# Side-chain changes in a minibinder against a Bacillales HEPN domain protein

The starting design is a 91-residue minibinder with a long acidic N-terminal loop followed by helices. It rests its first and third helices against its target, a HEPN domain-containing protein from Bacillales.

Target sequence: MVMLRKSEEKYESALDDFSKGRYDSCVSNLYYSAFQATTAYMIQQGVLANKHRQVRSFVNKELAKTGLITRESAKLYNRLMDQRSDADYDVQLFEEDEAEGLLTGTKKLLDEIHRLID

Starting binder sequence: NEEEEEEEEEEEEEEDEEEDEEDREEFVENIEFQIDAIMELNKGLSERQLKELKELEKELKENADKFFNEKNQDEFLEELKEFLQEIKEAQ

This is the structural model for those sequences.
Amino acid sequence: MVMLRKSEEKYESALDDFSKGRYDSCVSNLYYSAFQATTAYMIQQGVLANKHRQVRSFVNKELAKTGLITRESAKLYNRLMDQRSDADYDVQLFEEDEAEGLLTGTKKLLDEIHRLID
Amino acid sequence: NEEEEEEEEEEEEEEDEEEDEEDREEFVENIEFQIDAIMELNKGLSERQLKELKELEKELKENADKFFNEKNQDEFLEELKEFLQEIKEAQ
Repeated sequence: MVMLRKSEEKYESALDDFSKGRYDSCVSNLYYSAFQATTAYMIQQGVLANKHRQVRSFVNKELAKTGLITRESAKLYNRLMDQRSDADYDVQLFEEDEAEGLLTGTKKLLDEIHRLID
Repeated sequence: NEEEEEEEEEEEEEEDEEEDEEDREEFVENIEFQIDAIMELNKGLSERQLKELKELEKELKENADKFFNEKNQDEFLEELKEFLQEIKEAQ
């Protein structure tokens, strides 16, 4: 599964960034990991996703609202997307405990999505 | 508390205030990924369908500058969306 592997590589990059204290890059990689895993599932369902807001809508309306993923995971996706924008413009720096929480939550979200793909 | 109602109101109603701005290069990279996903995740694609998908991917990459224009993005996406729908309907 090449598409799932690309998502996993982003998560592994986030782990590496975290271990080196690069928390802004860690959060950015976590978002793209979740985005890629979600778009892979969307393609499997026959839905083309071309914008970040379209993917977020799918997570909340088609995955969380229907019970396919937990509401906590959908809230995590929303946080990742919001915080990706902050990281890009260096408006706020992320600290270790914030990044660690996002790491943990993203792993759970990815596991939930992988179950749907399988 | 009223967590469930707040979550539902946060999901969709506020997207009009915050629109992600995708630049040309992010559009190309994102759609390239999704064309690859179509090829990987849809079993039973004919050689003609695979060739057409690869030609769409080539058009996307070779004409990246034209996708700075949002109308060109929309036109490409409509063509790709119709192709994906046809694949799914054919099983």

All structures and binding effects described here are predicted by computation, and none is measured experimentally.

Helix 1 of the binder supplies most of the interface. Its Phe33, Ala37, Ile38 and Leu41 cover a largely nonpolar surface around target Met3, Ala40 and Ile43. Binder Glu26 hydrogen-bonds to target Tyr32 and His52, binder Asn30 and Gln34 bond to the backbone of target Ala49, and binder Asp36 forms a salt bridge with target Lys6. Helix 3 follows the target loop from Gly46 to Lys51, with binder Leu80, Lys81 and Leu84 gathered around target Leu48.

Each round alters the working design, meaning the best one so far, and is compared with it. All changes are in the binder.

## Round 1: Asn30Phe/Ile38Val

Both changes lie in helix 1, where Asn30 touches target Phe35 and bonds to the backbone of target Ala49, and Ile38 rests against target Ile43. Predicted affinity falls, and the starting design stays.

Phe30 spreads across target Phe35, Ala49, Asn50, Lys51 and Val55, while Val38 still reaches target Ile43. However, the hydrogen bond from position 30 is gone, as is the one from binder Glu26 to target Tyr32. The added surface may not repay these polar losses, although the smaller valine could also contribute.

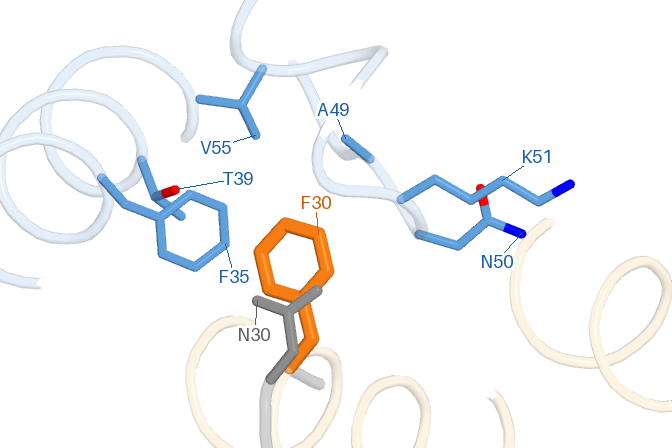
Asn30Phe is shown with the old side chain in gray, the new one in orange, and target residues including Phe35, Ala49 and Asn50 in blue. Dashes in these pictures mark polar contacts in a single prediction; the text goes by what most predictions agree on, which may be fewer bonds.

## Round 2: Glu15Gln/Glu18Gln/Leu80Asn

Two loop glutamates that graze target Arg53 lose their charge, and Leu80, which lies against target Leu48, becomes a polar amide. Predicted affinity falls sharply, so the changes are dropped.

The variant cannot be placed reliably on the target, leaving its contacts unknown. Asparagine is probably a poor partner for a leucine side chain, but weaker attraction between the loop and target Arg53 is also possible.

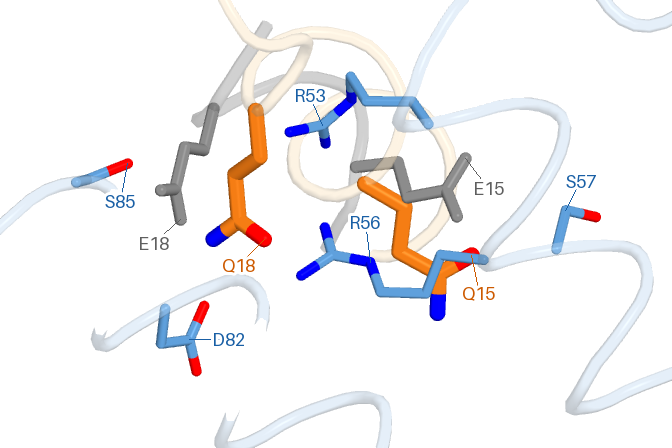
Glu18Gln and Glu15Gln appear near target Arg53, Arg56 and Ser85, with the variant laid onto the earlier design's pose.

## Round 3: Glu18Gln/Phe33Met

Glu18, at the fringe of target Arg53, again becomes glutamine. A flexible methionine replaces Phe33, whose ring contacts target Met3, Lys6 and Gln36. The pair lowers predicted affinity and is not kept.

Gln18 bonds to the backbone of target Ser85. Met33 keeps target Gln36 but trades Met3 and Lys6 for Phe35 and Thr39, and binder Leu41 loses target Ala40. A broad, rigid ring plausibly fills this site better than a thin chain, though the two changes are not separated.

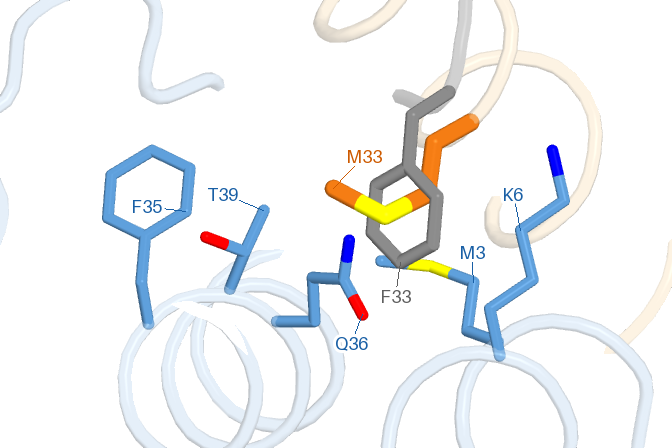
Phe33Met is shown among target Met3, Lys6, Phe35, Gln36 and Thr39.

## Round 4: Glu15Pro/Asn30Tyr/Lys88Arg

Glu15 skims target Arg53, and Asn30 meets target Phe35 and Ala49. Lys88, in helix 3, touches target Gly46 and bonds to the backbone of target Gln44. With all three replaced, predicted affinity falls, and the variant is set aside.

Pro15 has no lasting contact, and Arg88 reproduces the lysine's interactions. Tyr30 lies against target Phe35, Thr39, Ala49 and Asn50 and hydrogen-bonds to the threonine, but gives up the bond to the Ala49 backbone. Both aromatic replacements share that loss, which suggests, without isolating the cause, that a small amide suits position 30.

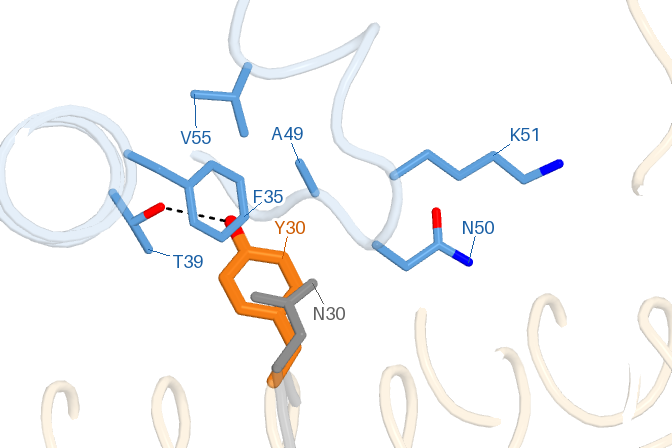
Asn30Tyr is shown beside target Phe35, Thr39, Ala49 and Asn50.

## Round 5: Glu3Met/Glu19Asp/Leu77Asn

Loop residues Glu3 and Glu19 have no stable target partner, whereas Leu77 in helix 3 leans on target Asn50. The result is a fall in predicted affinity, and nothing is carried forward.

No dependable binding arrangement emerges. Losing Leu77 is a reasonable suspect, since asparagine offers less nonpolar surface and favors helices less, but the loop changes cannot be excluded.

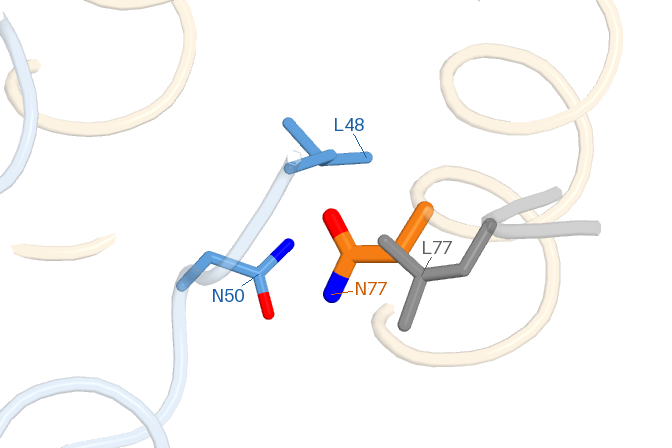
Leu77Asn is shown with target Leu48 and Asn50.

## Round 6: Leu80Arg

This single change puts a long, charged side chain where Leu80 meets target Leu48. Predicted affinity falls steeply, and leucine stays.

The variant's position on the target is uncertain, but the loss belongs to position 80 alone. Burying a charge against a leucine would cost favorable interactions with water and return little. Together with round 2, this points to a need for a nonpolar residue here.

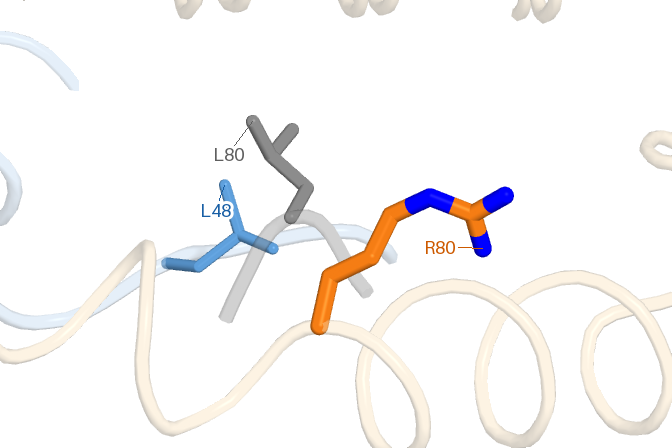
Leu80Arg appears beside target Leu48, with the variant superimposed on the earlier design's pose.

## Round 7: Glu7Gly/Phe33Met/Leu41Trp

Glu7 lightly brushes target Arg71, Phe33 covers target Met3, Lys6 and Gln36, and Leu41 sits against target Ala40 and Ile43. Predicted affinity falls for the combination, which is discarded.

Gly7 makes no persistent contact, Met33 retains only target Met3 and Lys6, and Trp41 adds target Met1 and Gln44 to the leucine's partners. The binder shifts, gaining a salt bridge from its Asp74 to target Lys51, while its Ala37 leaves target Ile43, its Glu40 leaves target Val2 and its Lys88 loses the bond to target Gln44. The bulky indole may displace its neighbors, and the missing Phe33 ring may also matter.

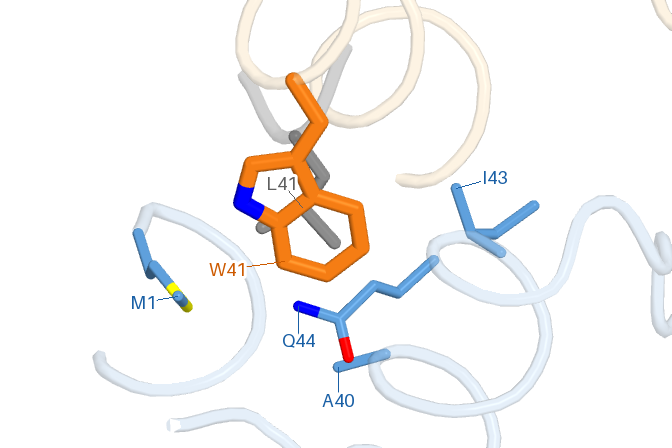
Leu41Trp is shown with target Met1, Ala40, Ile43 and Gln44.

## Round 8: Glu8Asn/Glu17Asp

Neither of these loop glutamates holds a regular contact with the target. Predicted affinity is essentially unchanged, and the working design remains as it is.

Asn8 and Asp17 are equally unengaged, which probably explains why removing one charge and shortening another side chain matter so little.

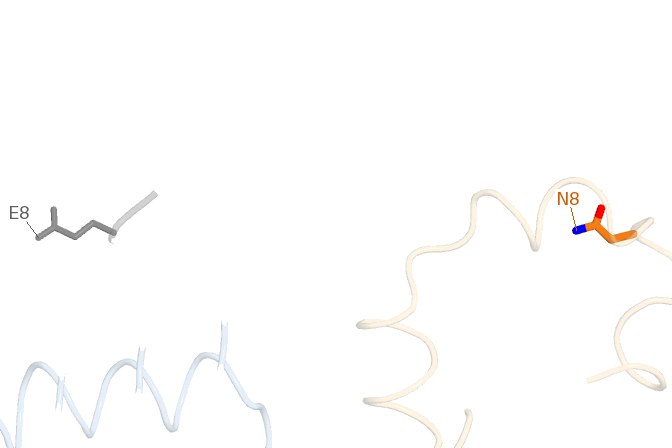
Glu8Asn is shown with the old binder laid onto the new pose and no target residue close enough to draw.

## Round 9: Glu22Gln/Asn42Phe

Glu22 and Asn42 occupy loops on either side of helix 1, and neither engages the target consistently. Predicted affinity rises, and both changes enter the working design.

Phe42 now lies against target Ile43 and Gln44, while Gln22 still lacks a regular partner. Elsewhere, binder Asp16 reaches target Arg53 and binder Lys88 reaches target Gln45. The ring plausibly extends the nonpolar patch from a previously unused position, with no existing contact to sacrifice. Removing the charge at position 22 may contribute too.

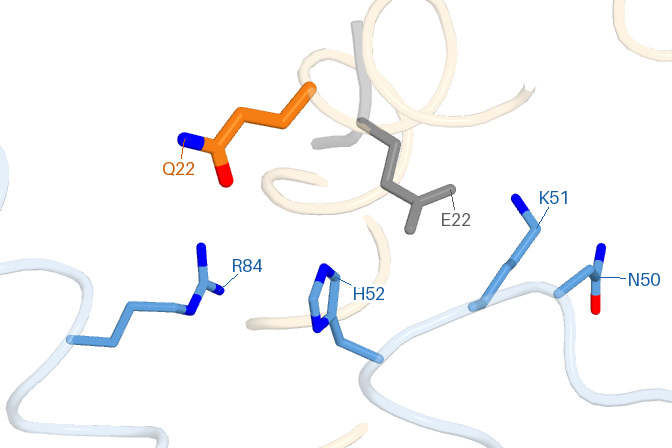
Glu22Gln is shown near target Asn50, Lys51, His52 and Arg84.

## Round 10: Glu3Gln

Glu3, near the binder's N-terminus and without a settled target contact, becomes its neutral amide. Predicted affinity holds level, so the change is not adopted here.

Gln3 finds no partner either, suggesting that this charge has little bearing on the interface.

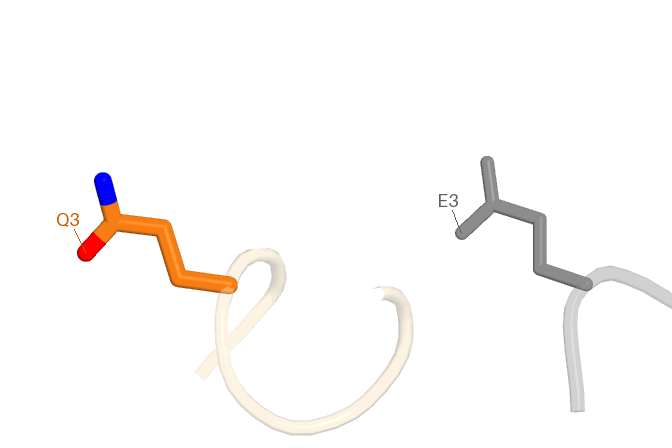
Glu3Gln appears with the old binder overlaid on the new pose and no target residue within drawing range.

## Round 11: Glu19Asp

In the working design, Glu19 makes only glancing contact with target His52 and Met81. Shortening it by one carbon leaves predicted affinity about the same, and glutamate stays.

Asp19 rests against target Arg53, bonds to its backbone and forms a salt bridge with it. Such contacts may earn little when water competes for them and a flexible loop must be ordered to make them. The result also makes this change a less likely cause of the fall in round 5.

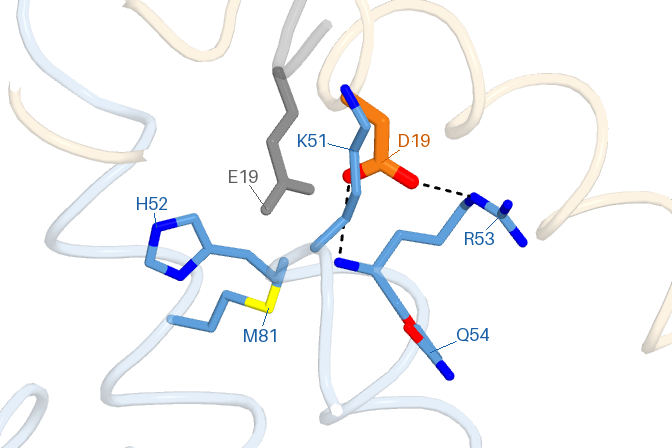
Glu19Asp is shown with target His52, Arg53 and Met81.

## Round 12: Leu80Met

Methionine takes the place of Leu80 opposite target Leu48. There is no appreciable change in predicted affinity, and the working design keeps leucine.

Met80 preserves the contact with target Leu48. Set beside the asparagine and arginine variants, this implies that nonpolar character matters more here than exact shape.

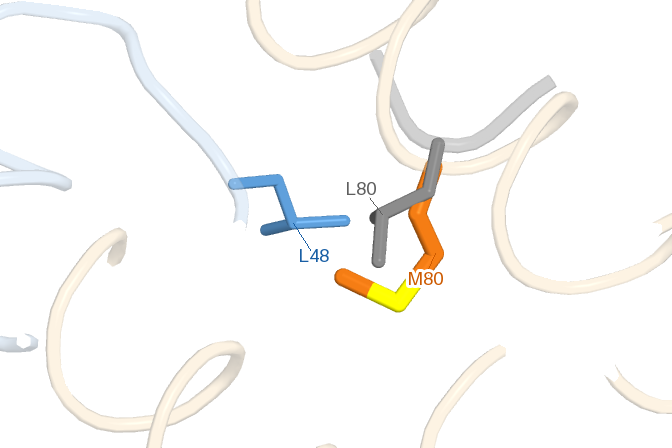
Leu80Met is shown next to target Leu48.

## Round 13: Glu2Phe

An aromatic ring replaces Glu2, a loop residue with no sustained target contact. Predicted affinity rises, and Phe2 is carried forward.

Phe2 has no sustained contact either. The only new feature is that binder Glu19 approaches the like-charged target Asp82, which would ordinarily be unfavorable. The contacts do not explain this gain.

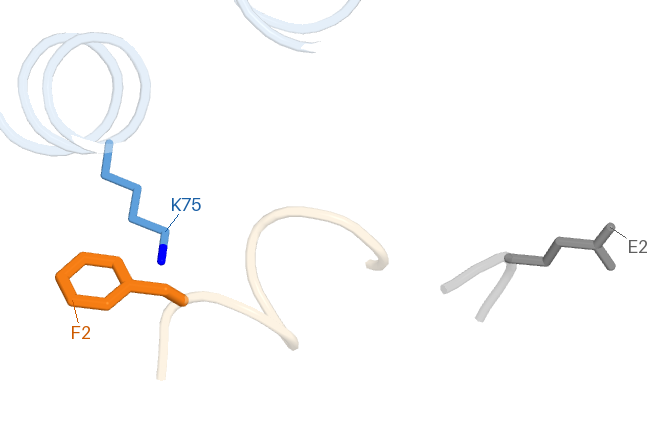
Glu2Phe is shown with target Lys75, with the old binder laid onto the new pose.

## Round 14: Glu3Gln/Glu15Pro/Leu84His

Glu3 and Glu15 have no stable partners in the working design, while Leu84 in helix 3 touches target Ile43, Gly46, Val47 and Leu48. Together the changes raise predicted affinity, and all three are kept.

His84 gives up target Leu48, retains the other partners and hydrogen-bonds to the backbone of target Ile43. Gln3 and Pro15 remain unengaged. Binder Glu21 gains a backbone hydrogen bond to target Arg84, and binder Glu26 and Phe33 settle against target Tyr32 and Thr39, respectively. In exchange, binder Glu12 loses a salt bridge to target Arg56, and target Ala49 loses its bond from binder Asn30 and its packing with binder Gln34.

Histidine may suit this site because its ring can both cover surface and bond to exposed backbone, although proline could also help by stiffening the loop. The Asn30 hydrogen bond appears dispensable in this setting.

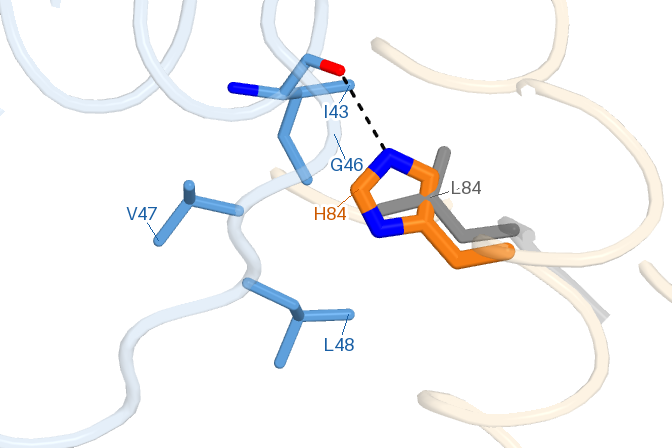
Leu84His is shown among target Ile43, Gly46, Val47 and Leu48.

## Round 15: Phe27Asn/Ala37Val

In helix 1, Phe27 has no regular target contact, while Ala37 fits against target Met3 and Ile43. A large fall in predicted affinity follows, and both changes are rejected.

The binder shifts, and Val37 keeps only target Ile43. Binder Asn27 and Asn30 form hydrogen bonds with target Asn50, but binder Glu19 loses a salt bridge to target Arg56, and binder Asp20 loses contacts with target Lys51 and His52. Branched valine may be too large for the alanine's niche, and removing Phe27 may disturb the binder's own packing.

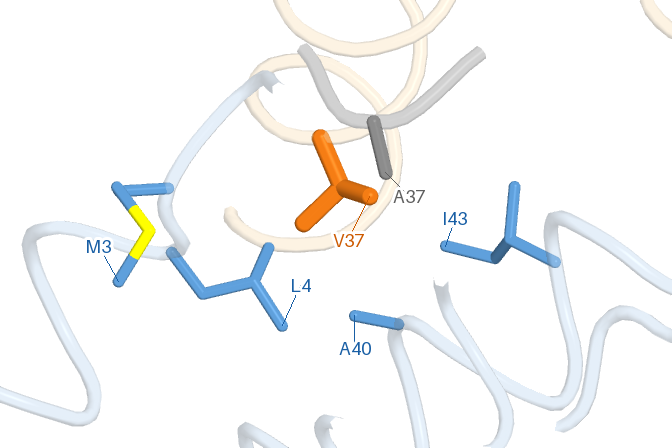
Ala37Val is shown with target Met3, Leu4, Ala40 and Ile43.

## Round 16: Glu6Ile

Glu6, a loop residue lacking a fixed partner, becomes nonpolar. Predicted affinity stays roughly where it is, and the change is left out.

Ile6 just grazes target Asn60. The binder moves, bringing its Leu41 against target Ile43 while losing interactions with target Tyr32, Arg56 and Arg84. These differences may offset one another.

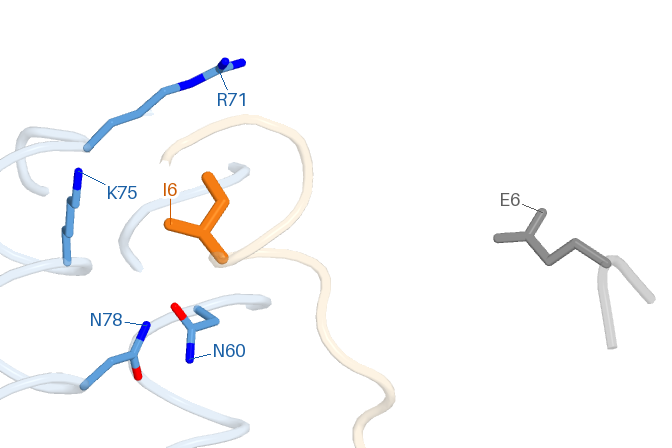
Glu6Ile appears with target Asn60, Arg71, Lys75 and Asn78, with the old binder superimposed on the new pose.

## Round 17: Ala37Val/Leu41Met/Lys81Val

Ala37 contacts target Met3 and Ile43, Leu41 contacts target Ala40, and Lys81 lies along target Leu48. Predicted affinity falls by a wide margin, leaving the working design in place.

Val37 again loses target Met3, Met41 moves to target Gln44, and Val81 keeps target Leu48. The pose shifts, and binder Asp20 loses its bonds to the backbone of target His52 and Arg53. Two large losses now share Ala37Val, which supports crowding at this position, though neither tests it alone.

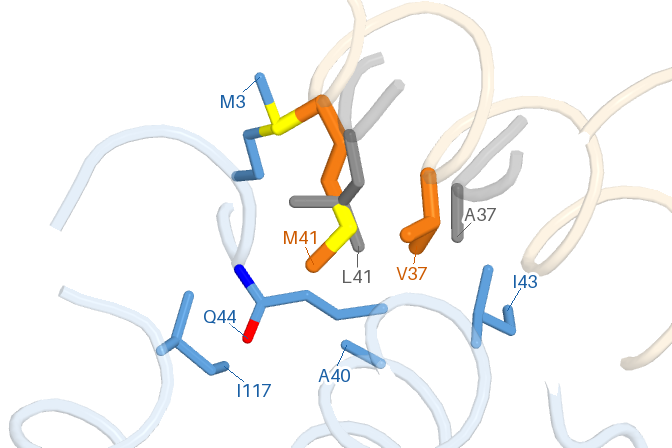
Leu41Met and Ala37Val are shown with target Met3, Ala40, Ile43 and Gln44.

## The design carrying Glu2Phe/Glu3Gln/Glu15Pro/Glu22Gln/Asn42Phe/Leu84His

The best design overall combines the changes from rounds 9, 13 and 14. Its predicted affinity is far above that of the starting design, and its interface is modelled with confidence.

Final binder sequence: NFQEEEEEEEEEEEPDEEEDEQDREEFVENIEFQIDAIMELFKGLSERQLKELKELEKELKENADKFFNEKNQDEFLEELKEFHQEIKEAQ

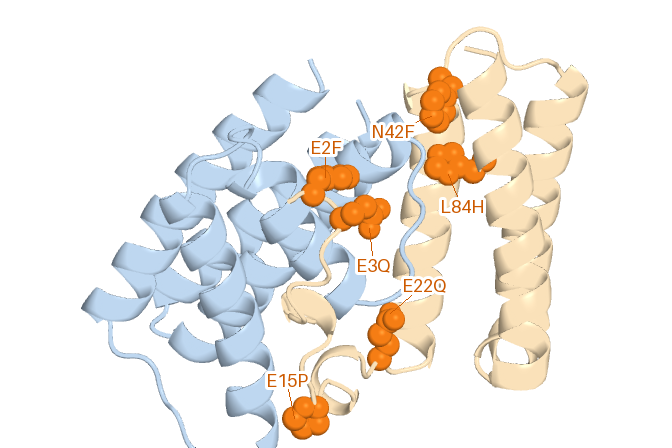
The whole final complex is shown with the target in pale blue, the binder in pale orange, and side chains that differ from the start as orange spheres.

The predictions favor a binder that covers target Met3, Ile43 and Leu48 with closely fitting nonpolar side chains. The clearest case is binder position 80, where leucine or methionine serves. Combined changes further suggest keeping an aromatic ring at 33, a small alanine at 37 and leucines at 41 and 77. At the edge of this patch, Phe42 and the hydrogen-bonding His84 each accompany a predicted gain.

Polar residues frame this center. In the final model, binder Gln34, Glu40, Gln85 and Lys88 bond to the target's backbone, while binder Glu26 and Asp36 pair with target Arg84 and Lys6, respectively. The binder's acidic Asp16, Glu19 and Asp20 face target Arg53 and Arg56, although an added loop salt bridge need not raise predicted affinity. Binder Phe2 is favored for reasons the contacts do not reveal.

The predictions argue against arginine at binder position 80 and, less directly, against asparagine at 27, 77 or 80, aromatic rings at 30, methionine at 33, valine at 37 and tryptophan at 41. Added bulk appears better placed at the unused rim of the interface than at positions that already fit.